The starting design is a 117-residue nanobody (VHH) modelled against ClpS, the ATP-dependent Clp protease adaptor from a Bacteroidota bacterium.

Target sequence: MNADYINNPKMDEASSKRGGLNKFLILHNDDFHTFDYVVDALVEVCNHDSAQAEQCAYIAHYKGKCDIKKGRFDKLNVMKQELLEKELIVTIE

Starting binder: DVQLVESGGGVVQPGGSLRLSCVASGYTIRNSHMGWYRQAPGKEREKVAHITTKGTTNYADSAKGRFTISRDESKNTVYLQMNSLRPEDTAAYYCRAQDILTADAYWGQGTLVTVSS

Numbering runs sequentially along each chain and follows no antibody scheme. Every structure here is predicted, and every effect comes from comparing computed interfaces, with nothing measured.

The binder sits across two target loops and their flanks. In CDR2, His50, Thr52, Thr56 and Asn58 gather around target Phe32, while Thr52 hydrogen-bonds to target Glu87 and Lys54 forms a salt bridge with target Glu85. His33 of CDR1 bonds to the backbone of that same Glu87. Framework Tyr37 and CDR3 Arg96 hold target Asp31, and further along CDR3, Gln98 and Ala103 rest on target Ile89 and His28. This design is the current lead until a mutant improves on it.

The first mutant is Gln98His. Relative to the current lead, it is predicted to bind about the same. Histidine keeps the contact with target Ile89 but gives up glutamine's hydrogen bond to the backbone of target Asn29, suggesting that this bond is dispensable. The lead stays as it is.

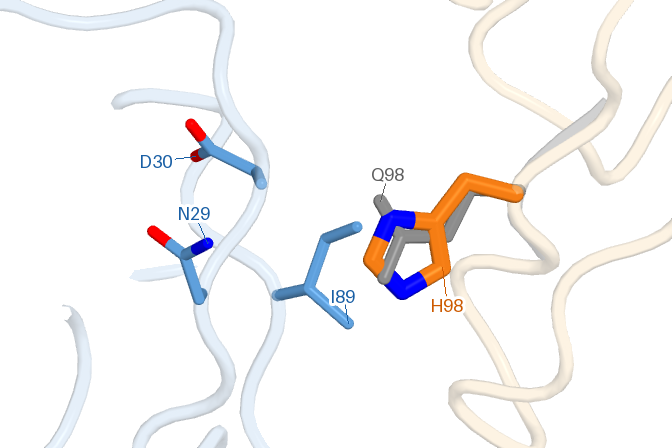
Gln98His beside target Asn29, Asp30 and Ile89, with the old side chain gray, the new one orange and target residues blue. Each close-up shows one of several predicted models, with close polar atoms joined by dashes; the text goes by what most predictions agree on, which may be fewer bonds.

By the model's reckoning, Lys54Arg/Thr102Val/Ala103Phe is a far weaker binder than the current lead. Lys54 normally pairs with target Glu85, Thr102 grazes target Thr91, and Ala103 lies against target His28. Phenylalanine may be too bulky for alanine's place, but the mutant cannot be positioned reliably, so there are no new contacts to test that idea.

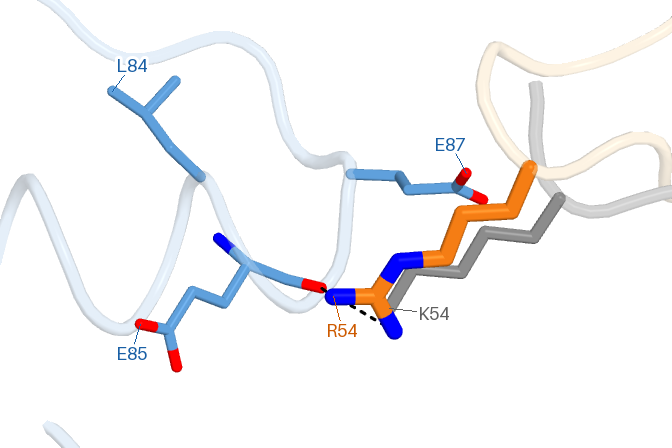
Lys54Arg near target Leu84, Glu85 and Glu87.

Carrying His33Lys/Leu101Phe, the binder is predicted to interact much more weakly. In the lead, binder His33 both bonds to target Glu87 and leans on target Ile89, a double role that a flexible lysine might fill poorly. Leu101, only lightly engaged, becomes bulkier. No dependable binding geometry emerges, and either swap could be responsible.

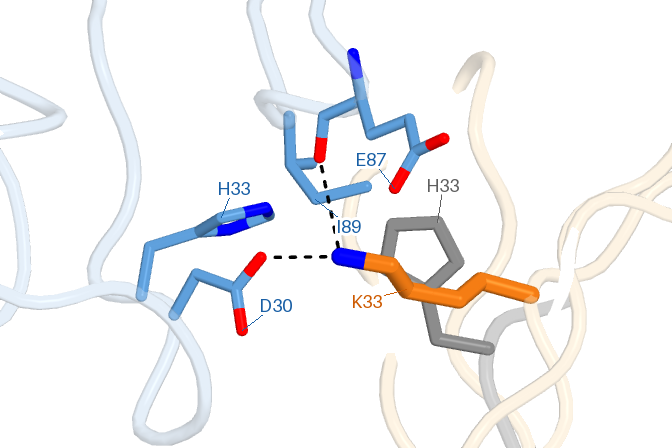
The binder's His33Lys among target Asp30, His33, Glu87 and Ile89.

With Thr57Arg/Arg96Ala/Gln98Glu, computed affinity falls steeply. Thr57 only skims the target, but alanine at 96 removes the charge that pairs with target Asp31, and glutamate at 98 adds an acid near the same acidic loop. Poor charge matching is a plausible cause, although the mutant's placement is too uncertain to confirm it.

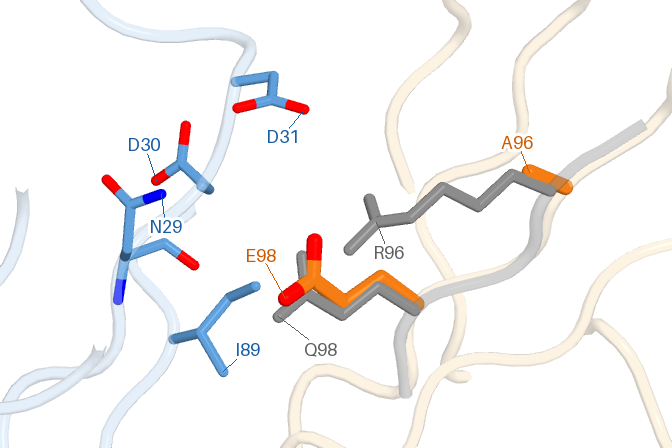
Gln98Glu and Arg96Ala with target Asn29, Asp30, Asp31 and Ile89.

Relative to the current lead, Leu101Ser is predicted to bind better. Leucine merely brushes target Leu84, Val90 and Thr91, whereas serine settles against Leu84 and hydrogen-bonds through its backbone to target Lys80. Elsewhere, binder Thr53 gains bonds to target Glu87 and binder Lys47 meets target Asp31, while Gln98 lets go of target Asn29. Replacing leucine seems to let the whole binder seat differently. This mutant becomes the lead.

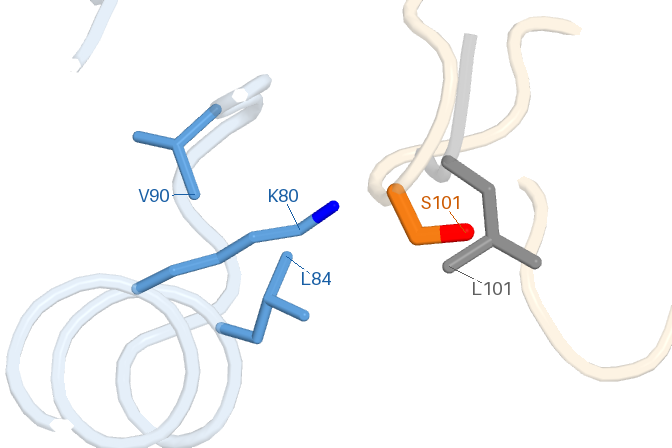
Leu101Ser beside target Lys80, Leu84 and Val90.

The model rates His50Asn/Ile100Leu about as good a binder as the current lead. Asparagine loosens the contact that histidine makes with target Asp31. Leucine at 100 trades target Leu84 for Glu87, but still touches target Ile89 and keeps the backbone-to-backbone hydrogen bond with target Val90. That preserved anchor may explain the tolerance. Neither swap is kept.

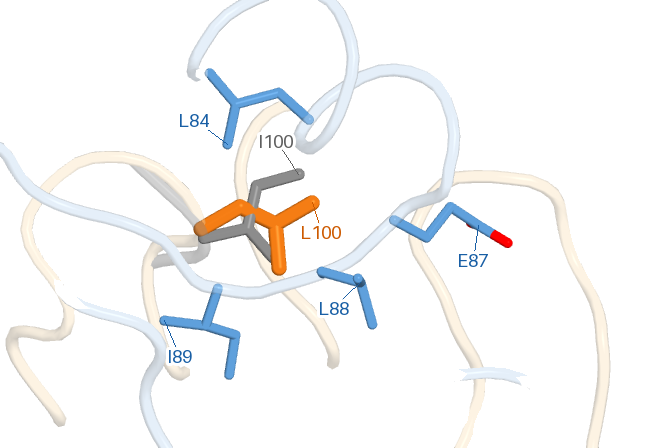
Ile100Leu with target Leu84, Glu87, Leu88 and Ile89.

Carrying Thr52Tyr/Thr56Ile/Thr102Pro, the binder forms a far weaker predicted interaction. Thr52 fits against both Phe32 and Glu87 of the target, where a tyrosine may lack room. Isoleucine removes a hydroxyl beside that Phe32, and proline restricts the CDR3 backbone. The model finds no convincing arrangement for the complex, leaving the cause open.

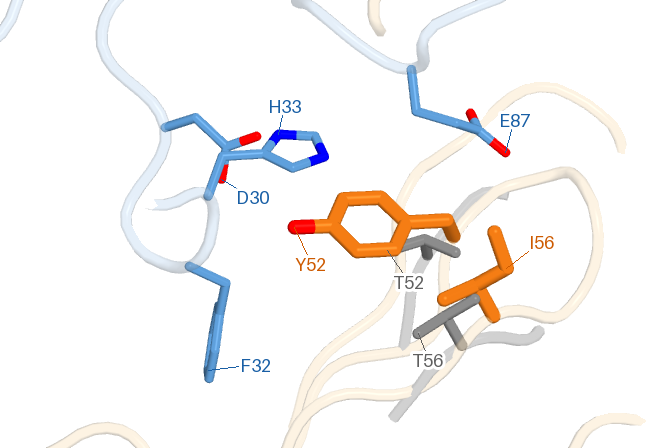
Thr52Tyr and Thr56Ile near target Asp30, Phe32, His33 and Glu87.

The next mutant is Thr53Arg/Ile100Phe, and its expected affinity drops sharply. Arginine loses threonine's hydrogen bonds to target Glu87. Phenylalanine touches target Leu84 and Glu87 but leaves Ile89 and breaks the backbone bond to Val90, and neighboring binder Ser101 loses its hold too. The larger side chains appear to unseat both loops.

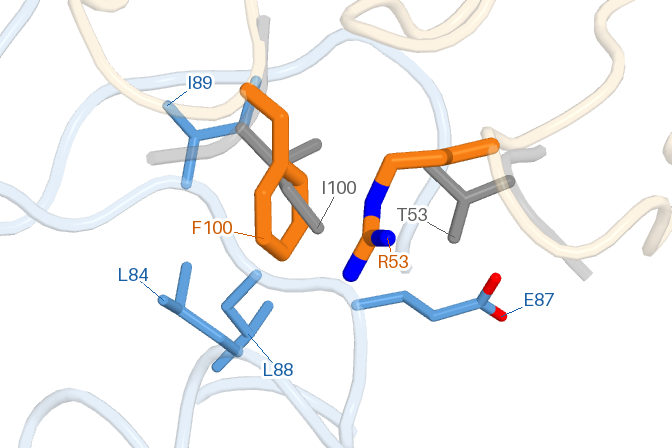
Ile100Phe and Thr53Arg with target Leu84, Glu87, Leu88 and Ile89.

Compared with the current lead, Thr56Arg is predicted to bind better. Threonine simply rests on target Phe32. Arginine keeps that contact and adds a hydrogen bond to target His33 and a salt bridge with target Glu87. Its hydrocarbon stem and charged tip seem well suited to a site with an aromatic ring near an acid. Although binder Lys47 no longer presses on target Asp31, this is the new lead.

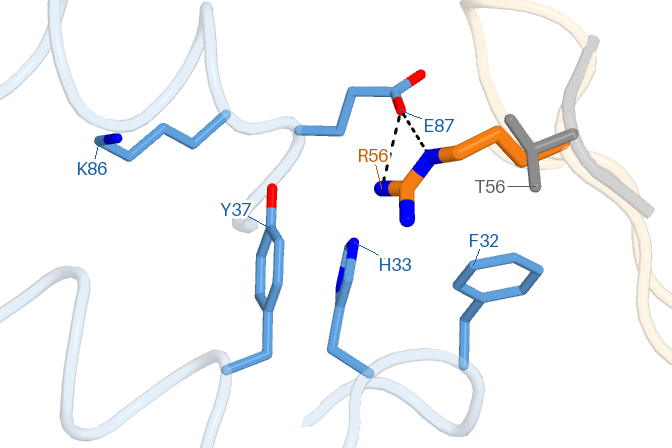
Thr56Arg among target Phe32, His33, Tyr37, Lys86 and Glu87.

By the model's reckoning, Arg56Asn/Asp99Phe/Ser101Gly is a much weaker binder. Asparagine can hydrogen-bond to target Glu87 but forfeits the salt bridge and the contacts with target Phe32 and His33. Glycine retains the backbone bond to target Lys80 without resting on Leu84, and Phe99 stays as peripheral as the aspartate it replaces. The losses at 56 and 101 are likely contributors.

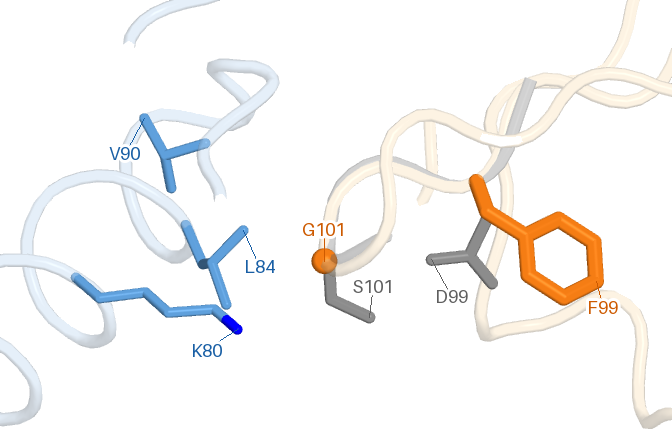
Ser101Gly and Asp99Phe with target Lys80, Leu84 and Val90.

With Thr57Val, the modelled interaction roughly matches that of the current lead. These similarly shaped residues both only graze target Phe32, so exchanging a hydroxyl for a methyl apparently matters little. Thr57 stays.

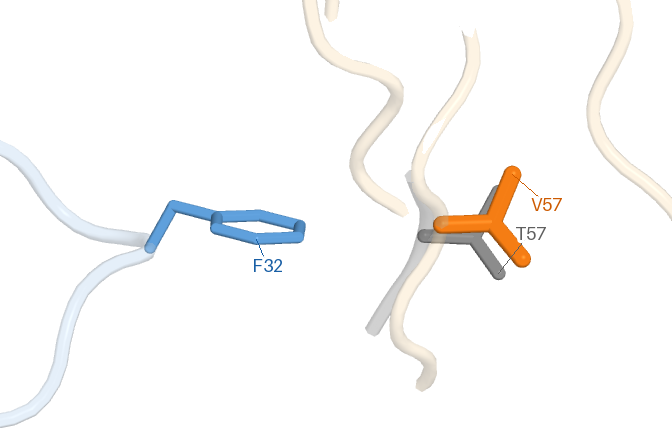
Thr57Val next to target Phe32.

When the binder takes Gln98His/Asp99Glu, its predicted affinity rises. Position 98 still lies on target Ile89, and position 99 still hardly reaches it. The only new contact is elsewhere, between binder His50 and target Phe32, so the contacts explain little. Gln98His alone was neutral in an earlier background, so the gain could reflect Glu99, the pairing or the changed surroundings. Both swaps go forward.

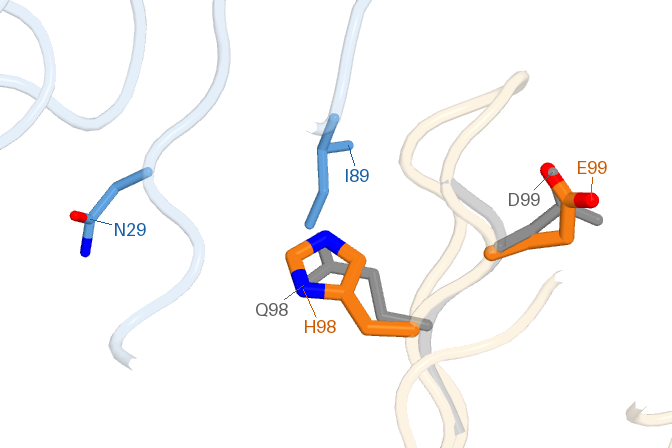
Gln98His and Asp99Glu beside target Asn29 and Ile89.

Relative to the current lead, His50Ala/Thr53Gly/Asn58Ser is expected to bind better. All three side chains shrink. Ala50 largely withdraws from target Asp31 and Phe32, Gly53 holds target Glu87 by its backbone alone, and Ser58 stays on that Phe32. Binder Lys54 loses some contact with target Glu85, but Arg56 gains a bond to the backbone of target Lys86, and Arg96 regains its salt bridge with target Asp31. Trimming CDR2 may help these arginines engage. The trio joins the lead.

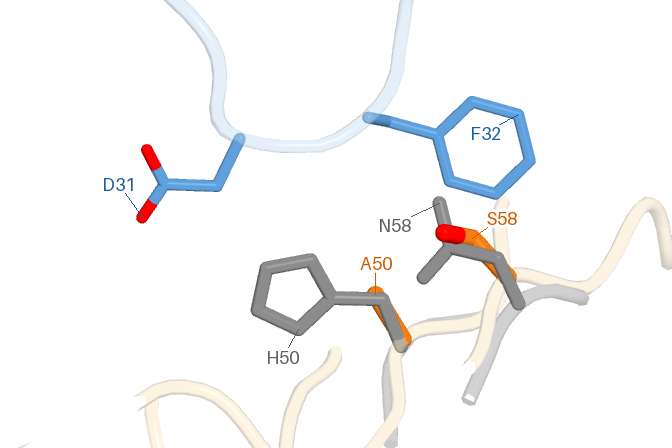
His50Ala and Asn58Ser with target Asp31 and Phe32.

The model judges Gly53Tyr/Arg56Leu/Ser58Gly a far weaker binder. Tyrosine finds the backbone of target Leu84 but sacrifices glycine's bond to target Glu87. Leucine keeps target Phe32 without any of arginine's polar links, and Gly58 nearly loses that ring. Binder Tyr37 also releases target Asp31. The new contacts apparently cannot repay these losses.

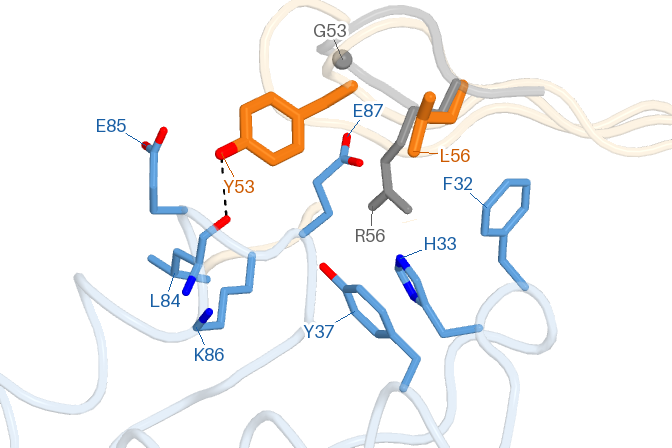
Arg56Leu and Gly53Tyr with target residues including Phe32, His33, Leu84, Lys86 and Glu87.

Carrying Ser58Pro, the binder is expected to hold the target much more weakly. Both residues rest on target Phe32, so the contacts do not account for the drop. Proline lacks an amide hydrogen and constrains the backbone, which could strain this end of CDR2.

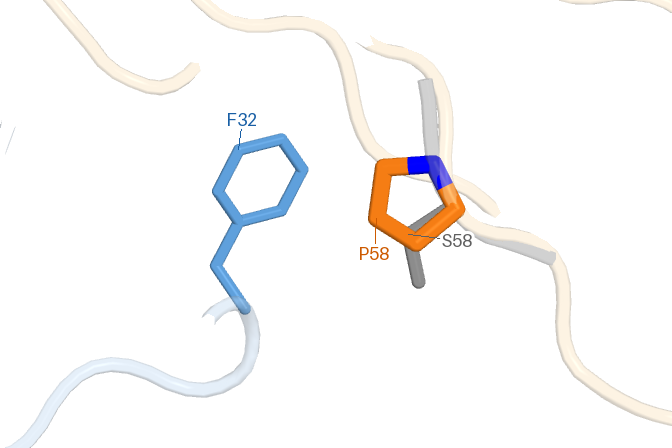
Ser58Pro against target Phe32.

With His33Asn/Gly53Tyr, computed affinity falls a long way. The shorter asparagine scarcely reaches target Glu87 and Ile89, both of which histidine grips. Tyrosine again exchanges a bond to target Glu87 for one to Leu84. Binder Lys54, Arg56 and Ile100 lose hydrogen bonds to target Glu87, Lys86 and Val90 respectively, suggesting a shift across the interface.

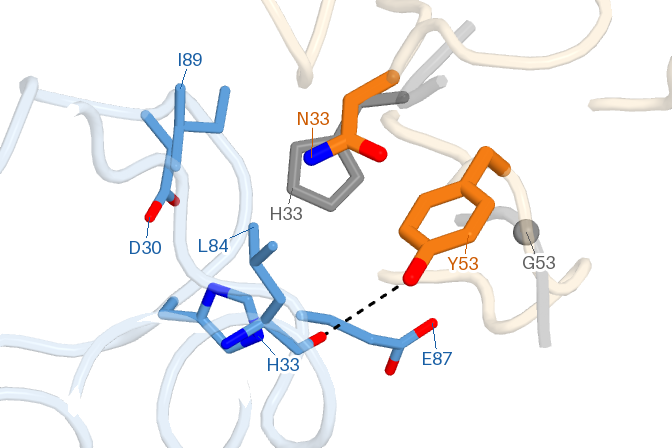
The binder's His33Asn and Gly53Tyr with target Asp30, His33, Leu84, Glu87 and Ile89.

Against the current lead, Ser101Gln is predicted to bind about equally well. Glutamine keeps the contact with target Leu84 but lacks the backbone bond to target Lys80. Since the original leucine only brushed Leu84, settling against that residue may matter more than the bond. Serine is retained.

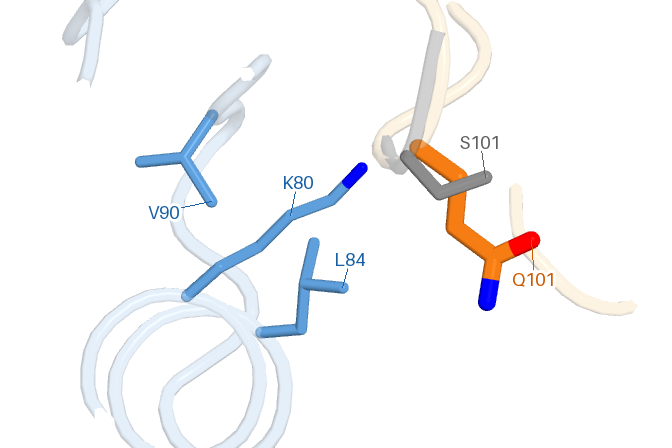
Ser101Gln beside target Lys80, Leu84 and Val90.

By the model's reckoning, Gly53Ser is a weaker binder than the current lead. Serine keeps the backbone bond to target Glu87 and adds another through its hydroxyl, yet binder Arg56 loses its bond to target Lys86. That bond was also absent with threonine at 53, so even a small side chain here may hinder the loop's fit. An added hydrogen bond need not be a net gain.

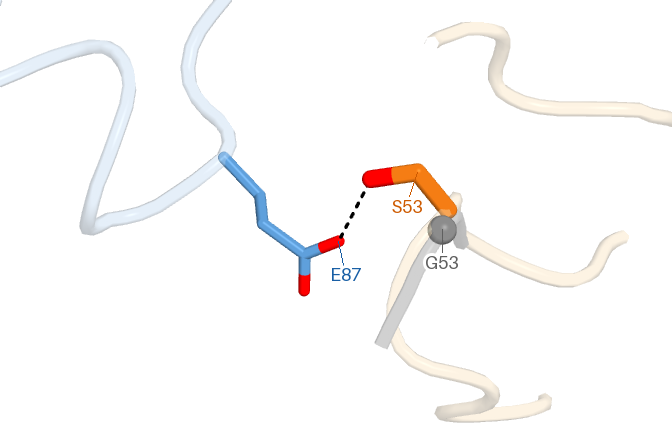
Gly53Ser next to target Glu87.

Carrying Lys54Asn/Arg56Tyr/Arg96Phe, the binder forms a far weaker predicted interaction. The salt bridges to target Glu85, Glu87 and Asp31 all vanish. Asn54 still bonds to target Glu87, but Tyr56 only skims the surface and Phe96 finds no lasting partner. The swaps cannot be separated, but together they suggest that this acidic surface favors positive charge.

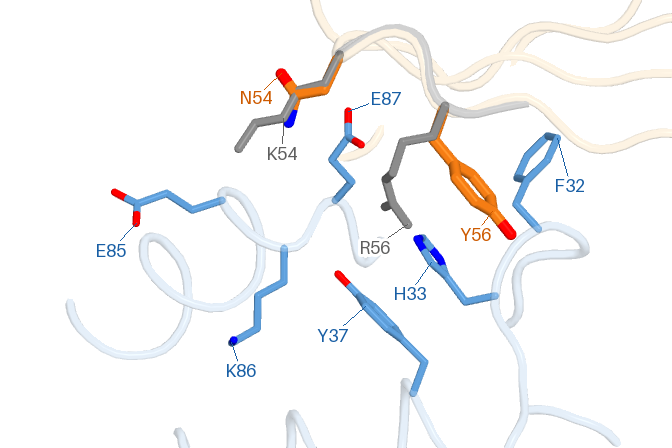
Arg56Tyr and Lys54Asn with target Phe32, His33, Tyr37, Glu85, Lys86 and Glu87.

The best design overall carries His50Ala/Thr53Gly/Thr56Arg/Asn58Ser/Gln98His/Asp99Glu/Leu101Ser. It is predicted to bind far better than the start, and its interface is modelled with confidence.

Final binder: DVQLVESGGGVVQPGGSLRLSCVASGYTIRNSHMGWYRQAPGKEREKVAAITGKGRTSYADSAKGRFTISRDESKNTVYLQMNSLRPEDTAAYYCRAHEISTADAYWGQGTLVTVSS

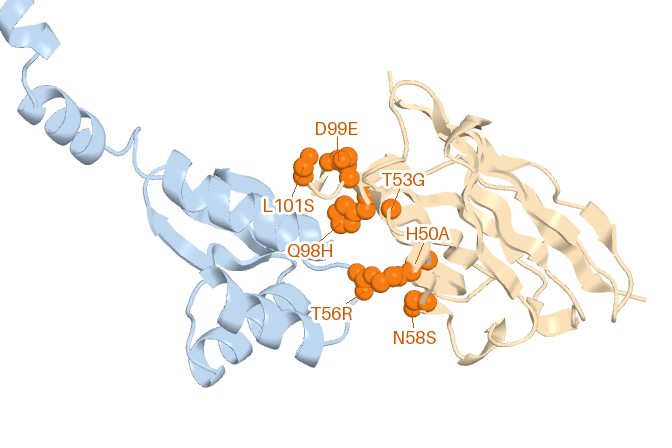
The whole final complex, with the target pale blue, the binder pale orange and side chains that differ from the start as orange spheres.

The predictions favor a binder that meets this target's acids with positive charge: Lys54 for target Glu85, Arg96 for target Asp31 and, best supported, Arg56 for target Glu87. Binder His33, Thr52 and the CDR2 backbone also bond to Glu87, while framework Tyr37 and Lys47 help hold Asp31. Around these anchors, small residues fare well, particularly glycine at 53, with alanine at 50 and serine at 58 supported only as part of a group.

Along target Leu84, Ile89 and Val90, the predictions favor a branched aliphatic residue at binder position 100 that preserves the backbone pairing, a polar serine or glutamine at 101, and His98 together with Glu99. They argue against proline at 58 and the side chains tried at 53. Less directly, since the evidence comes from combined swaps, they also discourage aromatic bulk at 52, 100, 101 or 103, replacing binder His33, and removing the positive charges.